# Side-chain replacements in a nanobody designed against a head-tail adaptor protein

The site on this Methylocystaceae head-tail adaptor protein posed a problem of mixed chemistry. Strands and loops placed hydrophobic side chains and exposed backbone groups close to charges of both signs, so a binder had to cover the nonpolar surface without leaving polar groups unpaired. All structures and binding outcomes described here were computed, not measured.

Target: MRAGRLDRAIAIERLGAMDIDLDGVPLDTWTTLATVPAEVVQVAADEFLTGAGVSQSTTIIFRVRYLDGLQETDRVRFNGRAYGVTSLVELGRREGLEIRATTKAADALG

Starting nanobody: DVQLVESGGGLVQPGGSLRLSCAASESLANILIMAWYRQGPGEQRELVAVINLLGETKYADSVKGRFTISRDNAKNMVYLLMSNLRPEDTAVYYCNRESKDPWGQGTQVTVSS

Predicted structure:
């Protein structure tokens, strides 16, 4: 992974990951675990139906230097918007990580 | 796999201090969360402190104000500074990356008169 192509920044966020003081109570607080340089490889927009009508989702593929511990339950914050991780693919031998993330997980009405 | 080696444990009197060290076989700059755990006699392993890549920390209530977790990415080391130690802090202490195998052997801390 060449650093010159990592010309954007993303934040890695995790729901409740750092709250070890509150036993048994789920928290809906997202904690920023890291801010890392990233390459935006691809952006795609889709439409989908919800109970509130038609909604749009954006899927972005990011490339970053290798990070251990990123989970598919995490999200990426990019340009102020949250994208839920949907897949993680290691690039090379622990050289990089490709992150597929979408707003659908963050914007969907339950 | 990430190999982890804990050191710095020992026998101390109540009120004493120790600094535990954790060496990792892989660069800590690539690990989102490092943590310290402890396991007392006949107990389950419990989380003590965590630190993320931004340097933010959280502590179990039982150690808050007495223990400090830190990381030195240049030396590839994680530390746990323990102050004002109590007999109930007696345990084998382990560092890990969110309870993932393999674990190290740990380092014994014994607080006794």

Numbering is sequential along each chain, with no antibody scheme applied. Each variant was made from, and compared with, the best design so far, called the template.

## N30F + L32Y

In CDR1, Asn30 and Leu32 both made backbone hydrogen bonds to target Asp68, and Leu32 lay against target Leu33, Gly69 and Leu70. The modelled interface deteriorated sharply, and no reliable binding geometry emerged. One or both rings may have been too bulky.

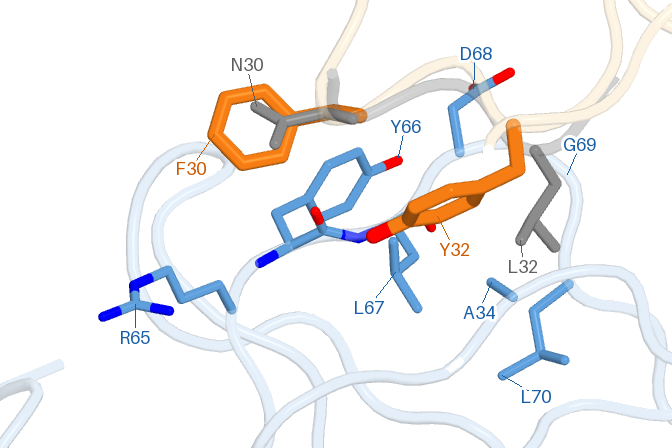
N30F + L32Y overlaid on the template pose near target Tyr66, Asp68 and Leu70, with old side chains gray, new ones orange and target residues blue. The close-ups each come from a single predicted structure, whose polar contacts are dashed; the text counts only contacts that most of the models share.

## L32R + R97Q

Leu32 supplied nonpolar contact, while CDR3 Arg97 formed a salt bridge with target Asp68. Predicted affinity fell steeply, leaving the nanobody's placement uncertain. A charge on the nonpolar patch and the loss of an ion pair were both plausible causes.

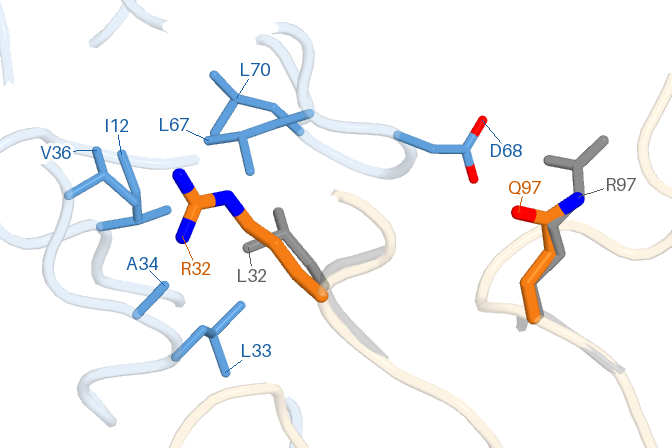
L32R + R97Q overlaid on the template pose near target Leu33, Asp68 and Leu70.

## E26Y + L32V + L53S

CDR1 Glu26 paired with target Arg94, Leu32 covered the nonpolar patch, and CDR2 Leu53 touched target Ala34 and bonded backbone to backbone with target Leu33. The calculation strongly disfavored this variant and gave no dependable pose. Shortening both leucines may have removed too much hydrophobic surface.

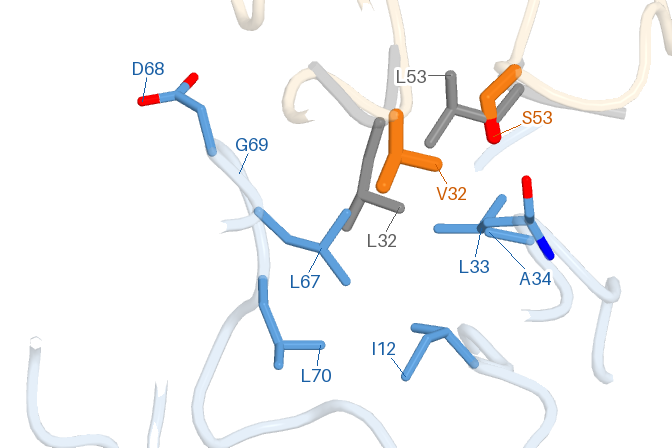
L32V + L53S overlaid on the template pose near target Leu33, Ala34 and Leu70.

## E26Y + Y59F

Glu26 held the salt bridge to target Arg94, whereas CDR2 Tyr59 only grazed target Ile20. Computed binding was essentially unchanged, and the template was retained. Tyr26 found no stable partner and Phe59 stayed marginal, while binder Asn30 gained a bond to the target Tyr66 backbone. The salt bridge thus seemed dispensable, pointing to the leucine replacements in the preceding variant.

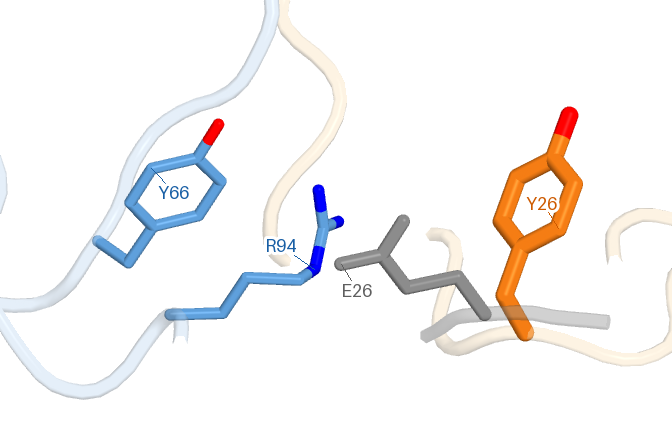
E26Y beside target Tyr66 and Arg94.

## N30S + L32Y

Both original residues bonded to the target Asp68 backbone. The variant scored far below the template, with no trustworthy pose. Tyr32 had now fared badly beside both a large and a small residue at binder position 30, making it the likelier cause.

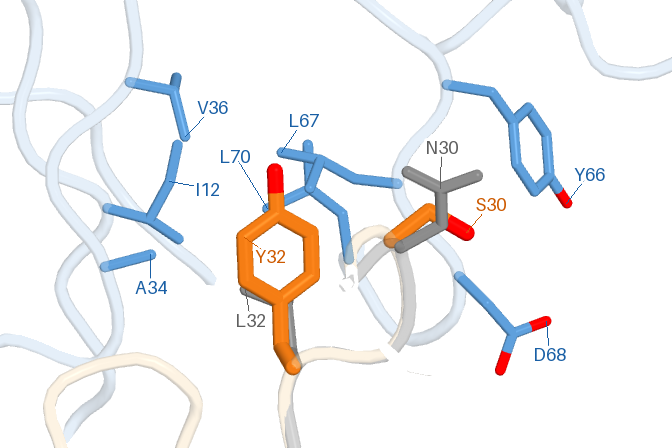
N30S + L32Y overlaid on the template pose near target Tyr66, Asp68 and Leu70.

## N52L + L53E

CDR2 Asn52 rested on target Met18 and Leu33, and Leu53 lay along target Leu33 and Ala34. Predicted affinity fell. Leu52 kept both contacts, but Glu53 paired with target Arg65 and lost its predecessor's backbone bond and packing. The ion pair apparently did not make up for leaving the strand.

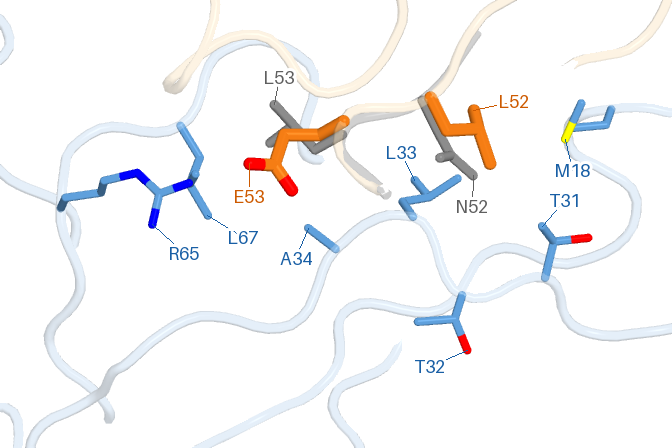
N52L + L53E among target Met18, Leu33, Ala34 and Arg65.

## L32S + R97L

Leu32 and Arg97 both engaged target Asp68, by backbone bond and salt bridge respectively. Computed binding went down heavily, and the complex could not be modelled with confidence. Serine offers little nonpolar surface and leucine no charge, so either replacement could have been responsible.

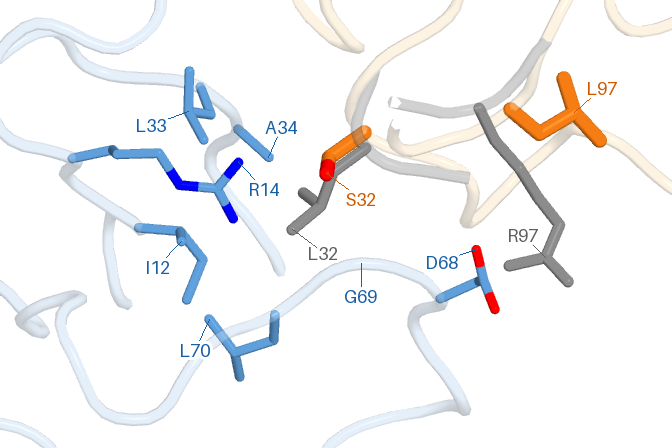
L32S + R97L overlaid on the template pose near target Leu33, Asp68 and Leu70.

## V50T + K100R

CDR2 Val50 touched target Met18, and CDR3 Lys100 only brushed target Asp68 and Gly69. The modelled interface improved, and this variant became the template. Arg100 added a salt bridge to target Asp68, while Thr50 made no steady contact and binder Asn52 lost target Met18. Arginine's broad guanidinium group suits a carboxylate and probably supplied the gain, although neither replacement was tested alone.

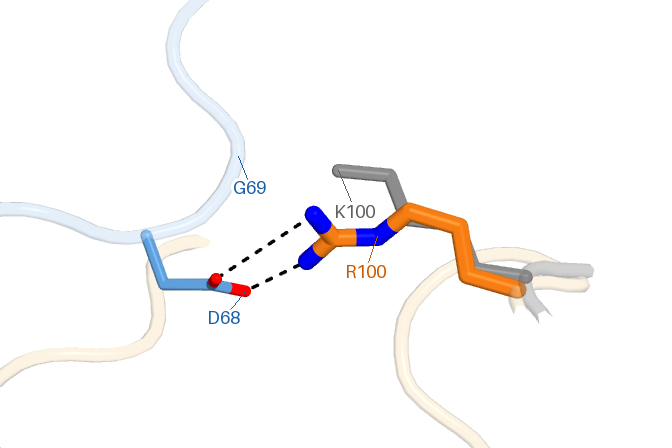
K100R beside target Asp68 and Gly69.

## N52L + L54E

Asn52 touched target Leu33 and bonded to the target Thr32 backbone; CDR2 Leu54 lay across target Thr32, Leu33 and Ala34. Predicted affinity rose, and both replacements were carried forward. Leu52 contacted target Met18 and Leu33. Glu54 kept the backbone bond to target Leu33 and added hydrogen bonds to the backbone and side chain of target Thr35, while CDR1 gained bonds to target Arg65. Glutamate plausibly suited this strand because its methylenes could pack while its carboxylate accepted hydrogen bonds.

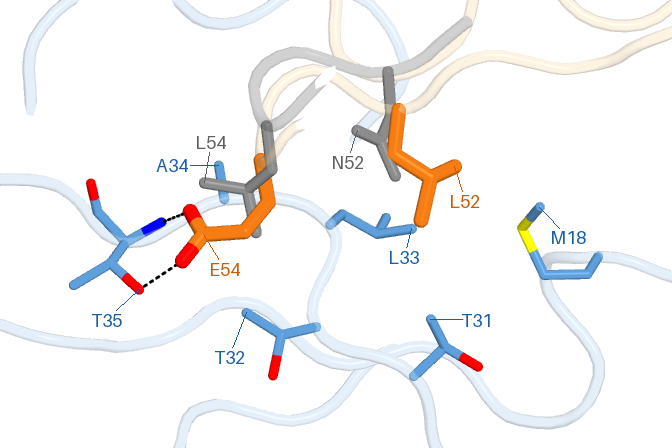
N52L + L54E near target Met18, Leu33 and Thr35.

## I33L + L53V

Binder Ile33, in CDR1, contacted target Leu33, to which Leu53 made its backbone bond. The variant scored below the template. Both new residues barely reached the target, the backbone bond disappeared, and binder Leu32 and Glu54 lost some packing. Even conservative changes of branching seemed able to disturb the fit.

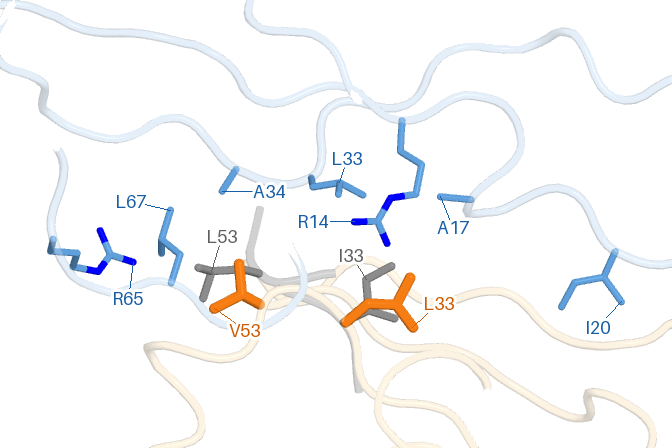
I33L + L53V near target Arg14, Leu33 and Ala34.

## L32I + T50R

Leu32 now touched target Leu33 and the whole stretch from Leu67 to Leu70, and Thr50 rested on target Met18 in this template. Computed binding went down. Ile32 missed target Gly69, Arg50 only skimmed target Met18 and Asp19, and the CDR1 bonds to target Arg65 vanished. Poorer packing at either position could explain the decline.

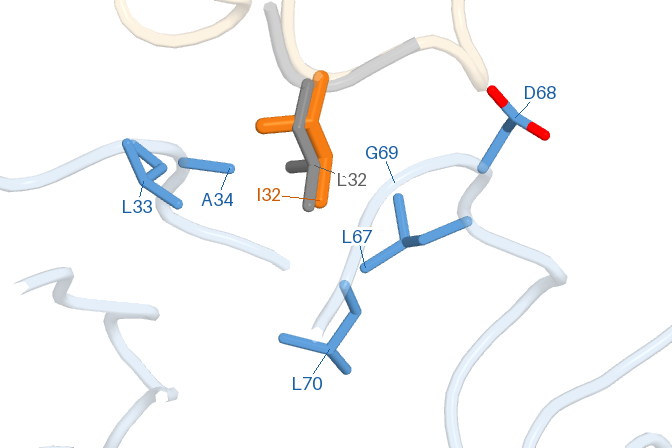
L32I among target Leu33, Asp68, Gly69 and Leu70.

## E26R + L32I + L52F

Glu26 paired with target Arg94, Leu32 occupied its usual patch, and Leu52 spanned target Met18 and Leu33. The modelled interface deteriorated. Arg26 reached target Asp68 but sat near the like charge of target Arg94, Phe52 traded target Met18 for Thr31, and Ile32 again missed target Gly69. The repeated loss cast suspicion on isoleucine without isolating it.

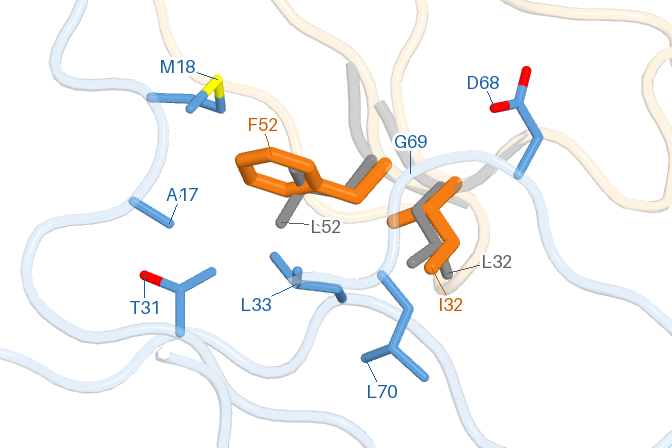
L32I + L52F near target Met18, Thr31, Leu33 and Gly69.

## A29T + N30Q + E56D

CDR1 Ala29 and Asn30 hydrogen-bonded to target Arg65, while CDR2 Glu56 lightly touched target Met18 and Thr31. The variant scored level with the template and was not adopted. Both Arg65 bonds were lost, but Gln30 preserved the backbone bond to target Asp68, and Asp56 remained peripheral. The Arg65 bonds therefore seemed to contribute little.

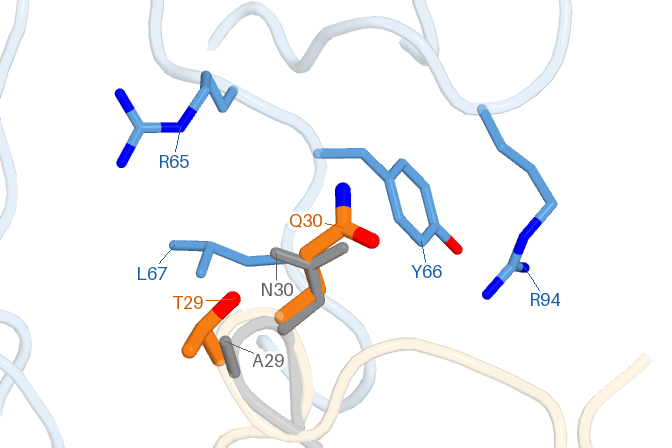
A29T + N30Q near target Arg65, Tyr66 and Leu67.

## L28V + I31V + I33V

In CDR1, Leu28 had no consistent partner, Ile31 grazed target Asp68, and Ile33 contacted target Leu33. The calculation favored this variant, which became the template. Val31 settled against target Asp68, Val28 remained out of contact, Val33 touched the target only lightly, and the bonds to target Arg65 were lost. Smaller side chains may have let the loop seat better, but the contacts did not clearly explain the gain.

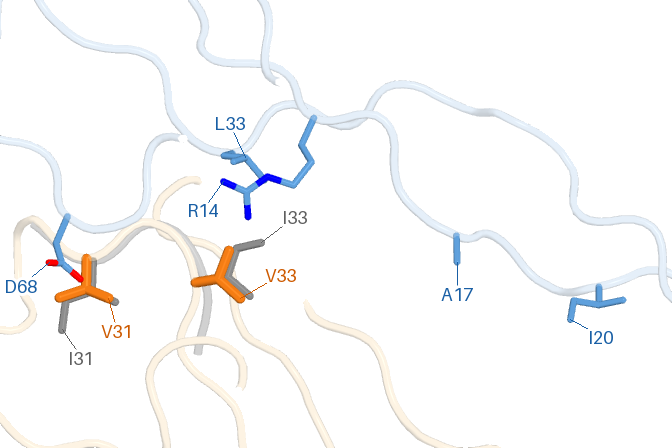
I31V + I33V near target Arg14, Leu33 and Asp68.

## N30Y + L53N + E54A

Asn30 touched target Tyr66 and Asp68, Leu53 lay along the target strand, and Glu54 bonded to target Thr35. Predicted affinity fell. Tyr30 added a hydrogen bond to target Arg94 and Asn53 kept leucine's contacts, but Ala54 lost both Thr35 bonds and some packing. Removing the glutamate side chain was the most evident cost.

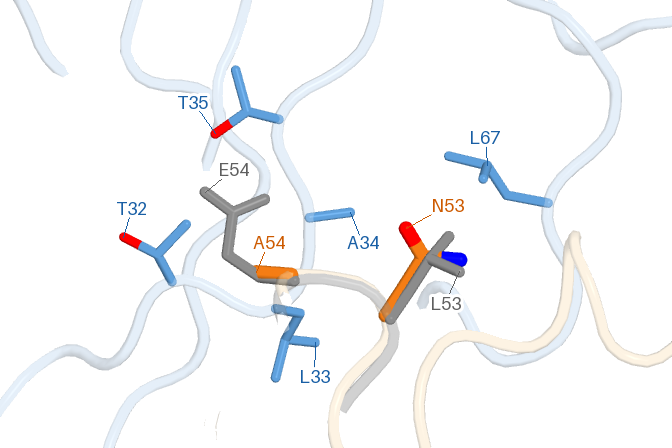
L53N + E54A along target Thr32, Leu33, Ala34 and Thr35.

## E54Y + K58H + R97Y

Glu54 gripped the target strand, CDR2 Lys58 skimmed target Met18 and Asp19, and Arg97 paired with target Asp68. Computed binding went down markedly, and the nanobody shifted. Tyr54 lay against target Val36, His58 stayed marginal, Tyr97 barely reached target Asp68, and binder Leu53 lost its backbone bond. Losing polar anchors in two loops probably allowed the displacement.

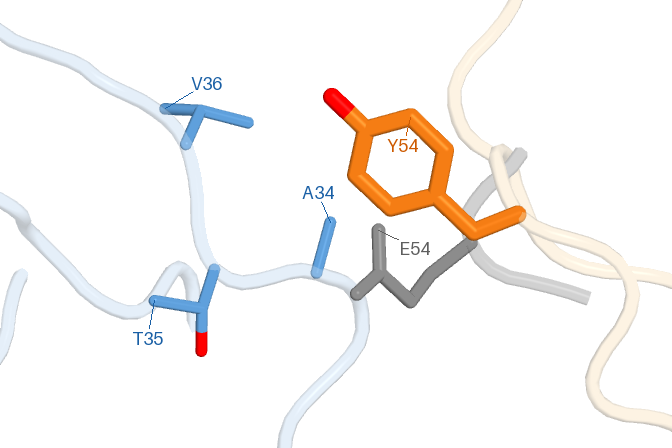
E54Y near target Ala34, Thr35 and Val36, with the template laid onto the new pose.

## The resulting design and the site's preferences

The best design carried L28V + I31V + I33V + V50T + N52L + L54E + K100R. It scored far above the starting nanobody, with a confidently predicted interface.

Resulting nanobody: DVQLVESGGGLVQPGGSLRLSCAASESVANVLVMAWYRQGPGEQRELVATILLEGETKYADSVKGRFTISRDNAKNMVYLLMSNLRPEDTAVYYCNRESRDPWGQGTQVTVSS

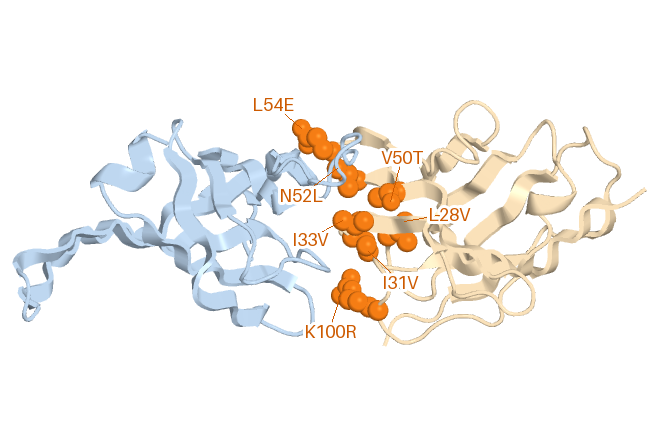
The whole complex, with the target pale blue, the binder pale orange and side chains that differ from the start as orange spheres.

The predictions favored a binder anchored on two target features. At the loop around target Asp68, they favored backbone bonds from binder positions 30 and 32, salt bridges from Arg97 and Arg100, and Leu32 against target Leu33 and Leu67 to Leu70, with compact valines nearby. Along the target strand from Thr32 to Thr35, they favored Leu52 and Leu53 for packing, backbone bonds from positions 53 and 54, and Glu54 to accept hydrogen bonds from target Thr35. Binder Glu98 paired with target Arg14 but was never varied, while the contacts to target Arg94 and Arg65 appeared expendable.

The changes to avoid were replacing binder Leu32, even with isoleucine, replacing Leu53, neutralizing Arg97, and exchanging Glu54 for alanine or tyrosine. Every variant containing one of these was disfavored, although each also carried other replacements, so the individual effects remained inferences.